# Reading a nanobody interface, one mutant at a time

The target is a thioredoxin domain-containing protein from Rhizoctonia solani.

Target sequence: MAPIIEIASLPQLNRILEEAAESKKLAILDFYSTTCRPCKAIAPSYETFAEKYKNIVFLKCDIGAAEPVADEYGITTVPAFMFLKNEIKVDQVHGAGEISVKALETAIQKHGTGN

Starting nanobody, numbered sequentially along the chain: EVQLVESGGGLVQAGDSLRLSCTASGRTLRFPAPAWFRQAPGKEREFVSVIKWRIQSTDYADSVRGRFSISADSAKNTVYLQMNSLKPEDTAVYYCAVAEYFRRSLYGQVGGYDHWGQGTQVTVSS

Here is the predicted structure of the unmutated complex.
């Protein structure tokens, strides 16, 4: 089973977020594009975190392929990592080429331990 | 079938406040961007406000910005419109509307919404 789920549509995402909320799990949604070099640079670290933090739902969404999802969540620049609890945004880590592995993991630890 | 019920309308004087509520029933689906519209006598239905509750993002028609405030209680499937500093030109039937999925090209337009309430009358006397 892949630790990171690719989001292709709003119905798929909504169902996954509802399940995560019912299980009281944090969900993280990685917005990326296939032409985004900073997205590619951080992707291996995101995969590592998905293996490390198995109690968190790790998702990713190609904003070019799933435009309605990006529109719903107001995403216009990538990379962006949105943190959701109970289906509601609680944090976002973003910035063109400015996201560090440490900043991303700090946010994961802040929200993933019930804080 | 989704049914939307508006409440909280009434007759008030200019400068007063009023709070409208809209509750969805029939299904437990949470709608991503519930909105308020209004229709004054002899006019077309016009956008008032919308909230994307999952990201807590709000938007307003220019005529009400700074006076009206939209909020949502997703657990109760309810959206609210707080109307402050009411003016006679705010007199209208107020409708809540929802769509199953957000569509950017129809944002704030009547055609972008799938389900509508029957409306609640707000009358503001001078």
């Amino acid at each position: 089973m892949a630790p990171i789920i690719e989001i292709a549509s709003l119905p798929q995402l909504n169902r996954i977020l509802e399940e995560a909320a019912e299980s009281k799990k944090l969900a993280i949604l990685d917005f990326y594009s296939t032409t985004c070099r900073p997205c590619k640079a951080i992707a291996p670290s995101y995969e590592t975190f998905a293996e490390k933090y198995k109690n968190i739902v790790f998702l990713k969404c190609d904003i070019g392929a799933a435009e309605p999802v990006a529109d719903e969540y107001g995403i216009t620049t990538v990379p962006a990592f949105m943190f959701l609890k109970n289906e509601i945004k609680v944090d976002q880590v973003h910035g063109a080429g400015e996201i560090s592995v440490k900043a991303l993991e700090t946010a994961i630890q802040k929200h993933g331990t019930g804080n | 079938e989704v049914q939307l019920v508006e409440s909280g309308g009434g007759l008030v004087q200019a400068g007063d406040s009023l709070r409208l509520s809209c509750t969805a029933s029939g299904r437990t689906l949470r709608f991503p961007a519930p909105a308020w519209f209004r229709q004054a006598p002899g006019k077309e239905r016009e956008f008032v406000s919308v909230i994307k509750w999952r990201i807590q993002s709000t938007d307003y028609a220019d005529s009400v910005r700074g006076r009206f405030s939209i909020s949502a209680d997703s657990a109760k499937n309810t959206v609210y419109l707080q109307m402050n500093s009411l003016k006679p030109e705010d007199t209208a039937v107020y409708y809540c509307a929802v769509a199953e999925y957000f569509r950017r090209s129809l944002y704030g337009q009547v055609g972008g919404y799938d389900h509508w309430g029957q409306g609640t009358q707000v009358t503001v006397s001078s």

All structures here are computed, and each effect comes from a model's assessment of the predicted interface, with nothing measured.

## 1. R30M, P32F and R104D

What happens when the nanobody takes R30M and P32F in its CDR1 loop and R104D in CDR3? Predicted binding is much weaker, and the starting design stays.

Originally, R30 forms a salt bridge with target E87, R104 forms one with target D71, and P32 rests against target E72. The mutant cannot be placed reliably. Trading two positive side chains for a neutral and a negative one probably suits this acidic surface poorly, though the bulky phenylalanine could also be responsible.

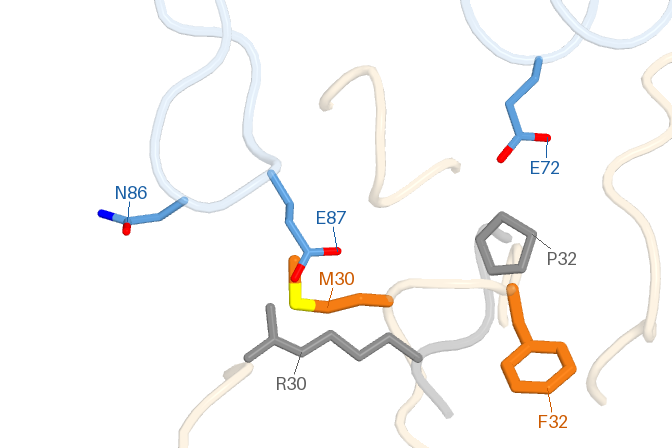
R30M and P32F laid onto the earlier design's pose near target E72, N86 and E87, with old side chains gray, new ones orange and target residues blue. In every panel, a dashed line is a polar contact in that particular model; the description keeps to bonds found in a majority of the models.

## 2. L29R, K52R and L106G

How does the design fare with L29R in CDR1, K52R in CDR2 and L106G in CDR3? Predicted binding is stronger, and all three carry forward in the best design so far.

L29 has no lasting contact, whereas R29 forms a salt bridge with target E18. K52 hydrogen-bonds to the backbone of target D71, and arginine's broader tip reaches that of E72 too. Position 106 stays off the target.

Nearby, binder R54 gains a salt bridge with target E72 and contact with Y73. Binder Q56 meets target I88, while binder I55 leaves target K89. The added charge and hydrogen bonding plausibly help, but no substitution can be credited alone.

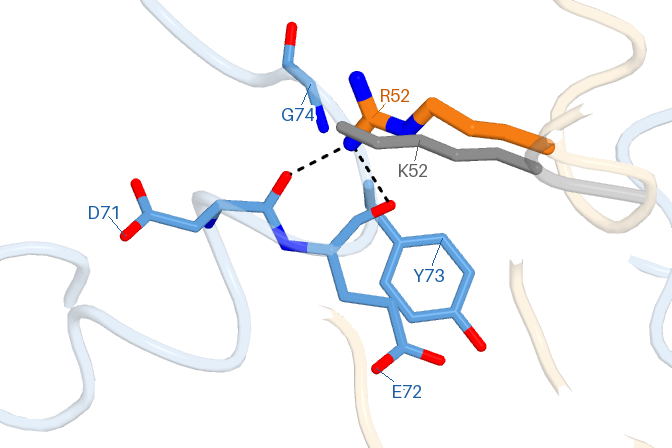
K52R beside target D71, E72, Y73 and G74.

## 3. P34M and Y107R

What do P34M in CDR1 and Y107R in CDR3 do? They make predicted binding stronger, and both join the best design so far.

Neither position holds a lasting contact with the target, before or after. Elsewhere, binder R103 gains a salt bridge with target D71, and binder F102 stops leaning on that aspartate. The effect seems indirect, perhaps a shift in how CDR3 sits.

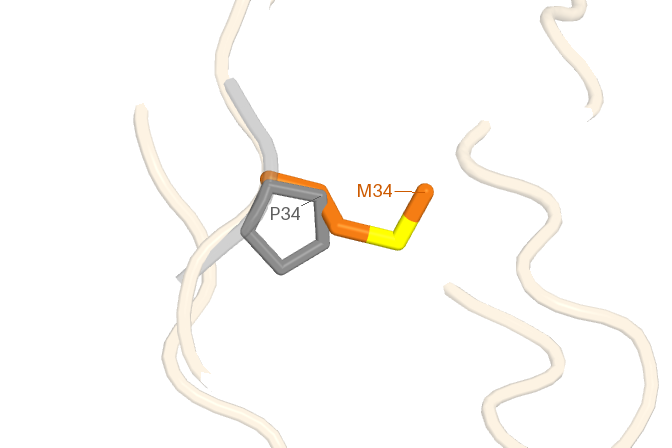
P34M, with no target residue close enough to draw.

## 4. R54S

What if R54 in CDR2 becomes serine? Predicted binding is far weaker, so arginine stays.

R54 forms salt bridges with target E72 and E87, lies against Y73, and makes a backbone-to-backbone hydrogen bond with K89. With serine, the model finds no dependable arrangement. Serine retains the backbone groups, so the loss likely reflects arginine's reach and charge.

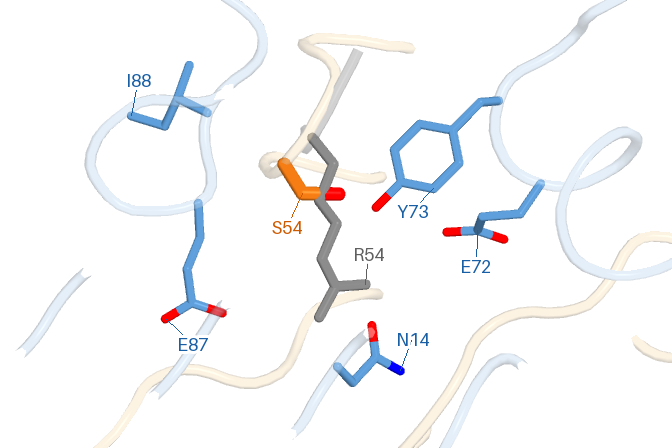
R54S amid target N14, E72, Y73, E87 and I88.

## 5. W53G, R54Y and F102Y

How do W53G and R54Y in CDR2 combine with F102Y in CDR3? Predicted binding weakens sharply, and none is kept.

Beforehand, W53 covers target E87 and I88, R54 bridges the glutamates, and F102 has a backbone hydrogen bond with target E72. The mutant's position is uncertain. Glycine removes a broad packing surface and tyrosine at 54 removes a charge, either of which might explain the loss.

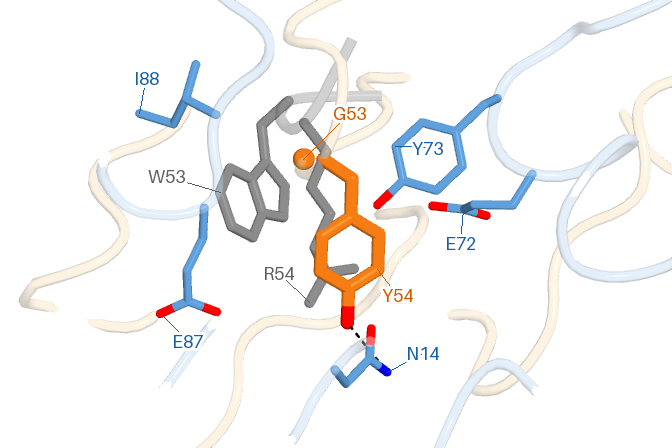
W53G and R54Y near target E72, Y73, E87 and I88.

## 6. M34A

What does M34A in CDR1 do on its own? It leaves predicted binding much weaker, and methionine remains.

Neither side chain steadily touches the target. Yet binder R103 loses its salt bridge with target D71, while binder R54 picks up a hydrogen bond to target N14. That bridge also appears when methionine arrives in mutant 3, suggesting that M34 supports the binding loops from behind.

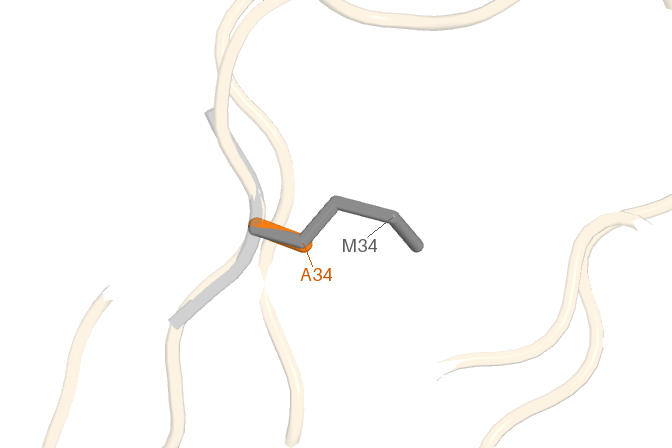
M34A, with no target residue near enough to show.

## 7. R54V and F102M

What follows from R54V in CDR2 with F102M in CDR3? Much weaker predicted binding follows, and the best design so far stands.

No trustworthy complex emerges. Valine cannot reproduce R54's salt bridges with target E72 and E87. Methionine could in principle keep F102's backbone bond to E72, so position 54 is the likelier cause, though the two are not separated.

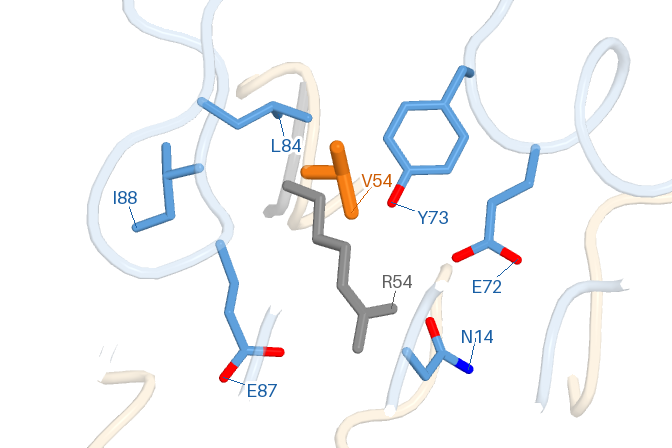
R54V near target E72, Y73, L84, E87 and I88.

## 8. R29H, R54K and F102K

Where do R29H, R54K and F102K, one in each CDR, take the design? Predicted binding becomes far weaker, and they are dropped.

In the best design so far, R29 only grazes target N14 and E18, while R54 and F102 both engage target E72. The mutant has no clear placement. Lysine keeps the charge at 54 but may span two glutamates less well than arginine's forked tip. The accompanying substitutions leave that open.

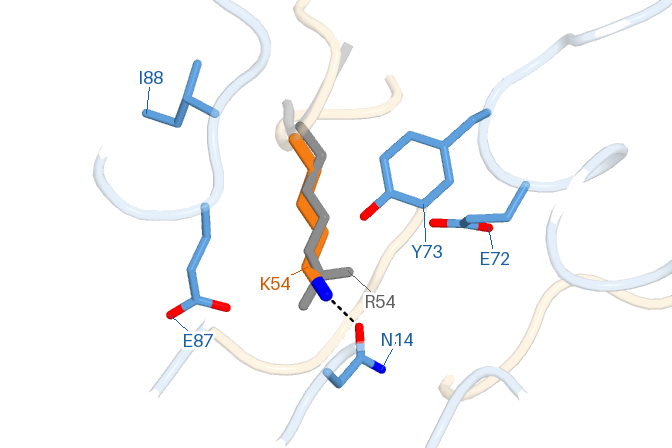
R54K among target N14, E72, Y73, E87 and I88.

## 9. R29Q, R54I and R104Y

What comes of R29Q in CDR1, R54I in CDR2 and R104Y in CDR3? Predicted binding is much weaker, so nothing carries forward.

Besides the marginal R29, this replaces the arginines that pair with target E72 and E87 (R54) and D71 (R104). The model cannot settle on a complex. Losing so much positive charge is a plausible cause, but the individual shares are unknown.

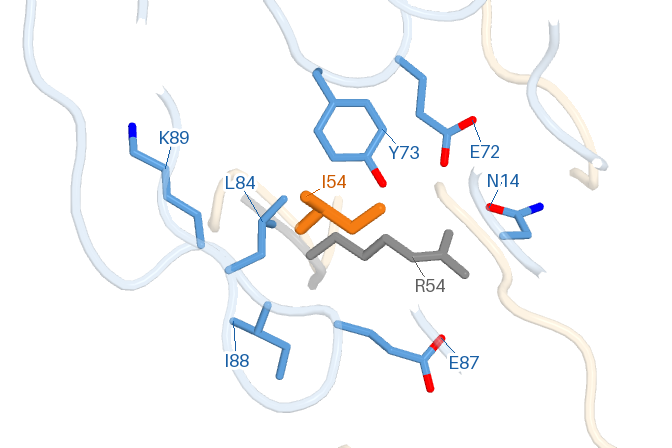
R54I near target E72, Y73, E87, I88 and K89.

## 10. R104N

What happens with only R104N in CDR3? Predicted binding is stronger, making this the best design so far.

R104 has both a salt bridge and a backbone hydrogen bond with target D71, and N104 keeps just the hydrogen bond. The contacts do not explain the gain. Since binder R103 already pairs with D71, a second arginine may be unnecessary.

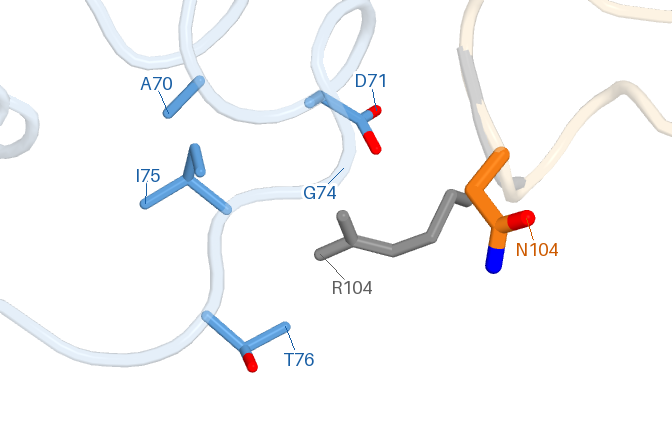
R104N beside target A70, D71, G74, I75 and T76.

## 11. I55A and N104G

How does the design respond to I55A in CDR2 and N104G in CDR3? Its predicted binding is far weaker, and both are discarded.

I55 nestles against target Y73 and M82, and N104 has its backbone bond with target D71. The mutant lacks a reliable placement. Alanine may leave the hydrophobic patch unfilled, and glycine may loosen CDR3.

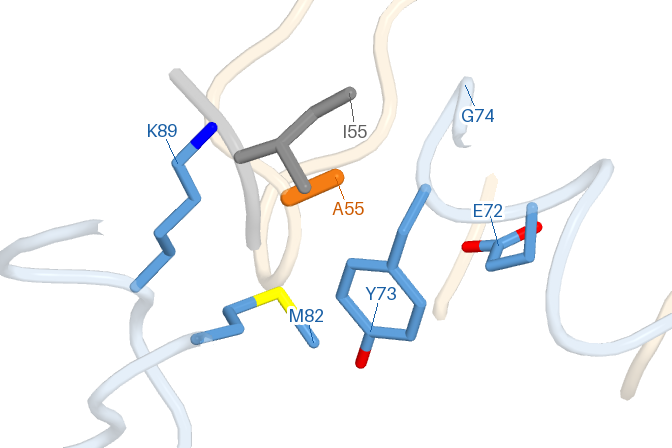
I55A near target Y73, G74, M82 and K89.

## 12. I55T and R103K

What about I55T in CDR2 together with R103K in CDR3? Predicted binding turns much weaker, and the best design so far is unchanged.

The resulting complex is too uncertain to read. Threonine is branched like isoleucine but brings a polar hydroxyl toward target Y73 and M82. Lysine keeps R103's charge but may fit target D71 differently. Either could matter.

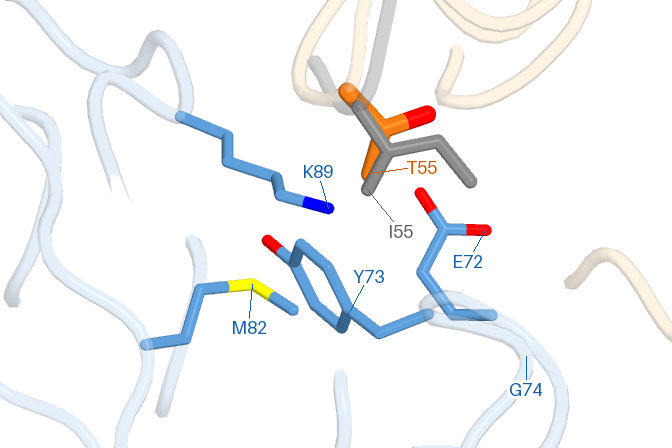
I55T near target Y73, G74, M82 and K89.

## 13. R103Y

What does tyrosine do at CDR3 position 103? R103Y makes predicted binding far weaker, so R103 stays.

Arginine lies along target D71 and forms a salt bridge with it, whereas tyrosine merely brushes it. An uncharged ring apparently cannot replace that pairing, consistent with the loss of the same bridge in mutant 6.

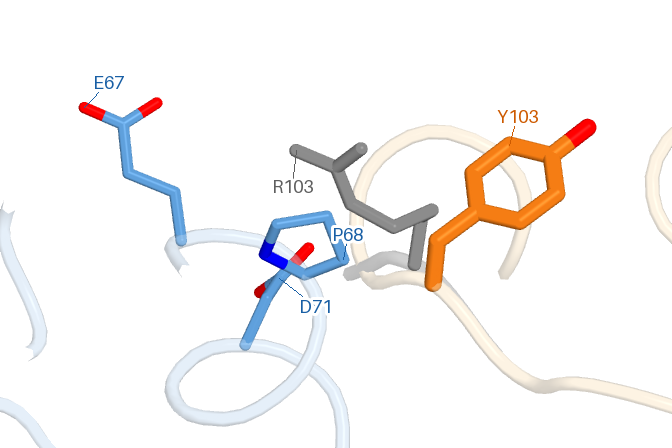
R103Y beside target E67, P68 and D71.

## 14. P32Y, R54Y and I55W

What results from P32Y in CDR1 with R54Y and I55W in CDR2? Predicted binding is much weaker, and all three are set aside.

The model cannot position this mutant with confidence. Large rings may crowd the places where P32 meets target E72 and I55 meets target Y73 and M82, although losing R54's salt bridges might suffice.

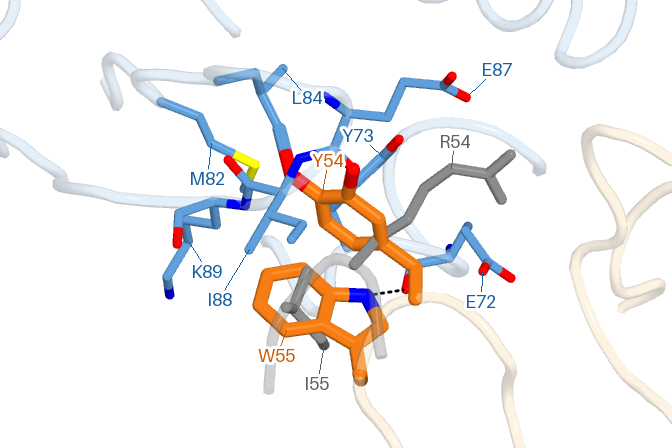
R54Y and I55W near target E72, Y73, M82, E87 and K89.

## 15. R54Q, R103N and N104L

How does R54Q in CDR2 work alongside R103N and N104L in CDR3? The combination gives far weaker predicted binding and is not kept.

N104's backbone bond with target D71 cannot be followed, because no convincing complex forms. Glutamine and asparagine can hydrogen-bond, but probably miss the charge that R54 offers target E72 and E87 and R103 offers D71.

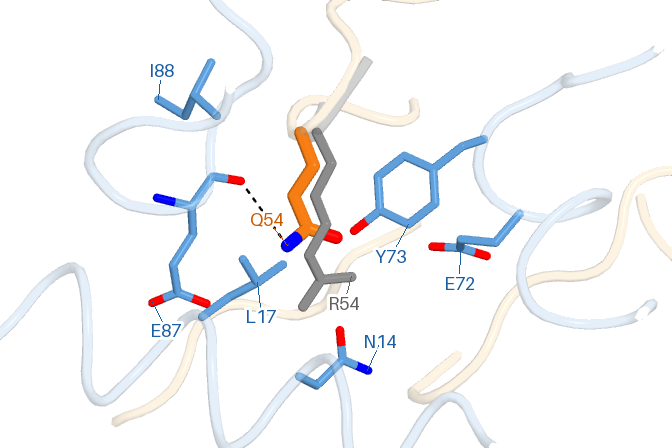
R54Q near target N14, E72, Y73, E87 and I88.

## What this target wants

The best design overall is mutant 10, carrying L29R, P34M, K52R, R104N, L106G and Y107R. Its predicted binding is much stronger than the starting design's, with moderate confidence in the interface.

Final sequence: EVQLVESGGGLVQAGDSLRLSCTASGRTRRFPAMAWFRQAPGKEREFVSVIRWRIQSTDYADSVRGRFSISADSAKNTVYLQMNSLKPEDTAVYYCAVAEYFRNSGRGQVGGYDHWGQGTQVTVSS

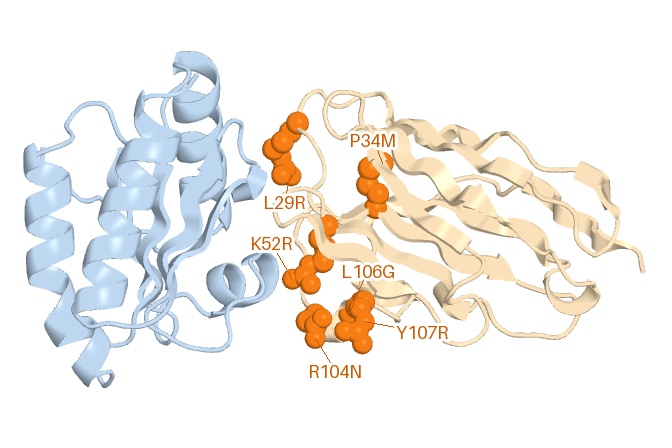
The final complex, with the target pale blue, the binder pale orange and side chains that differ from the start as orange spheres.

The predictions favor well-placed arginines facing the target's acidic residues. The clearest cases are binder R54, between target E72 and E87, and binder R103, against D71. Binder R30 also pairs with E87, and R52 bonds to the backbone of D71 and E72. Charge is not needed everywhere, since asparagine is preferred at 104.

Nonpolar packing completes the modelled interface: binder I55 against target Y73 and M82, W53 against E87 and I88, P32 and F102 against E72, and Y101 against L10 and P11. None of these is changed alone, so their exact requirements are less certain.

The predictions argue against replacing R54 or R103, against shrinking M34 to alanine despite its lack of target contact, and, more tentatively, against smaller, polar or much bulkier side chains at 55.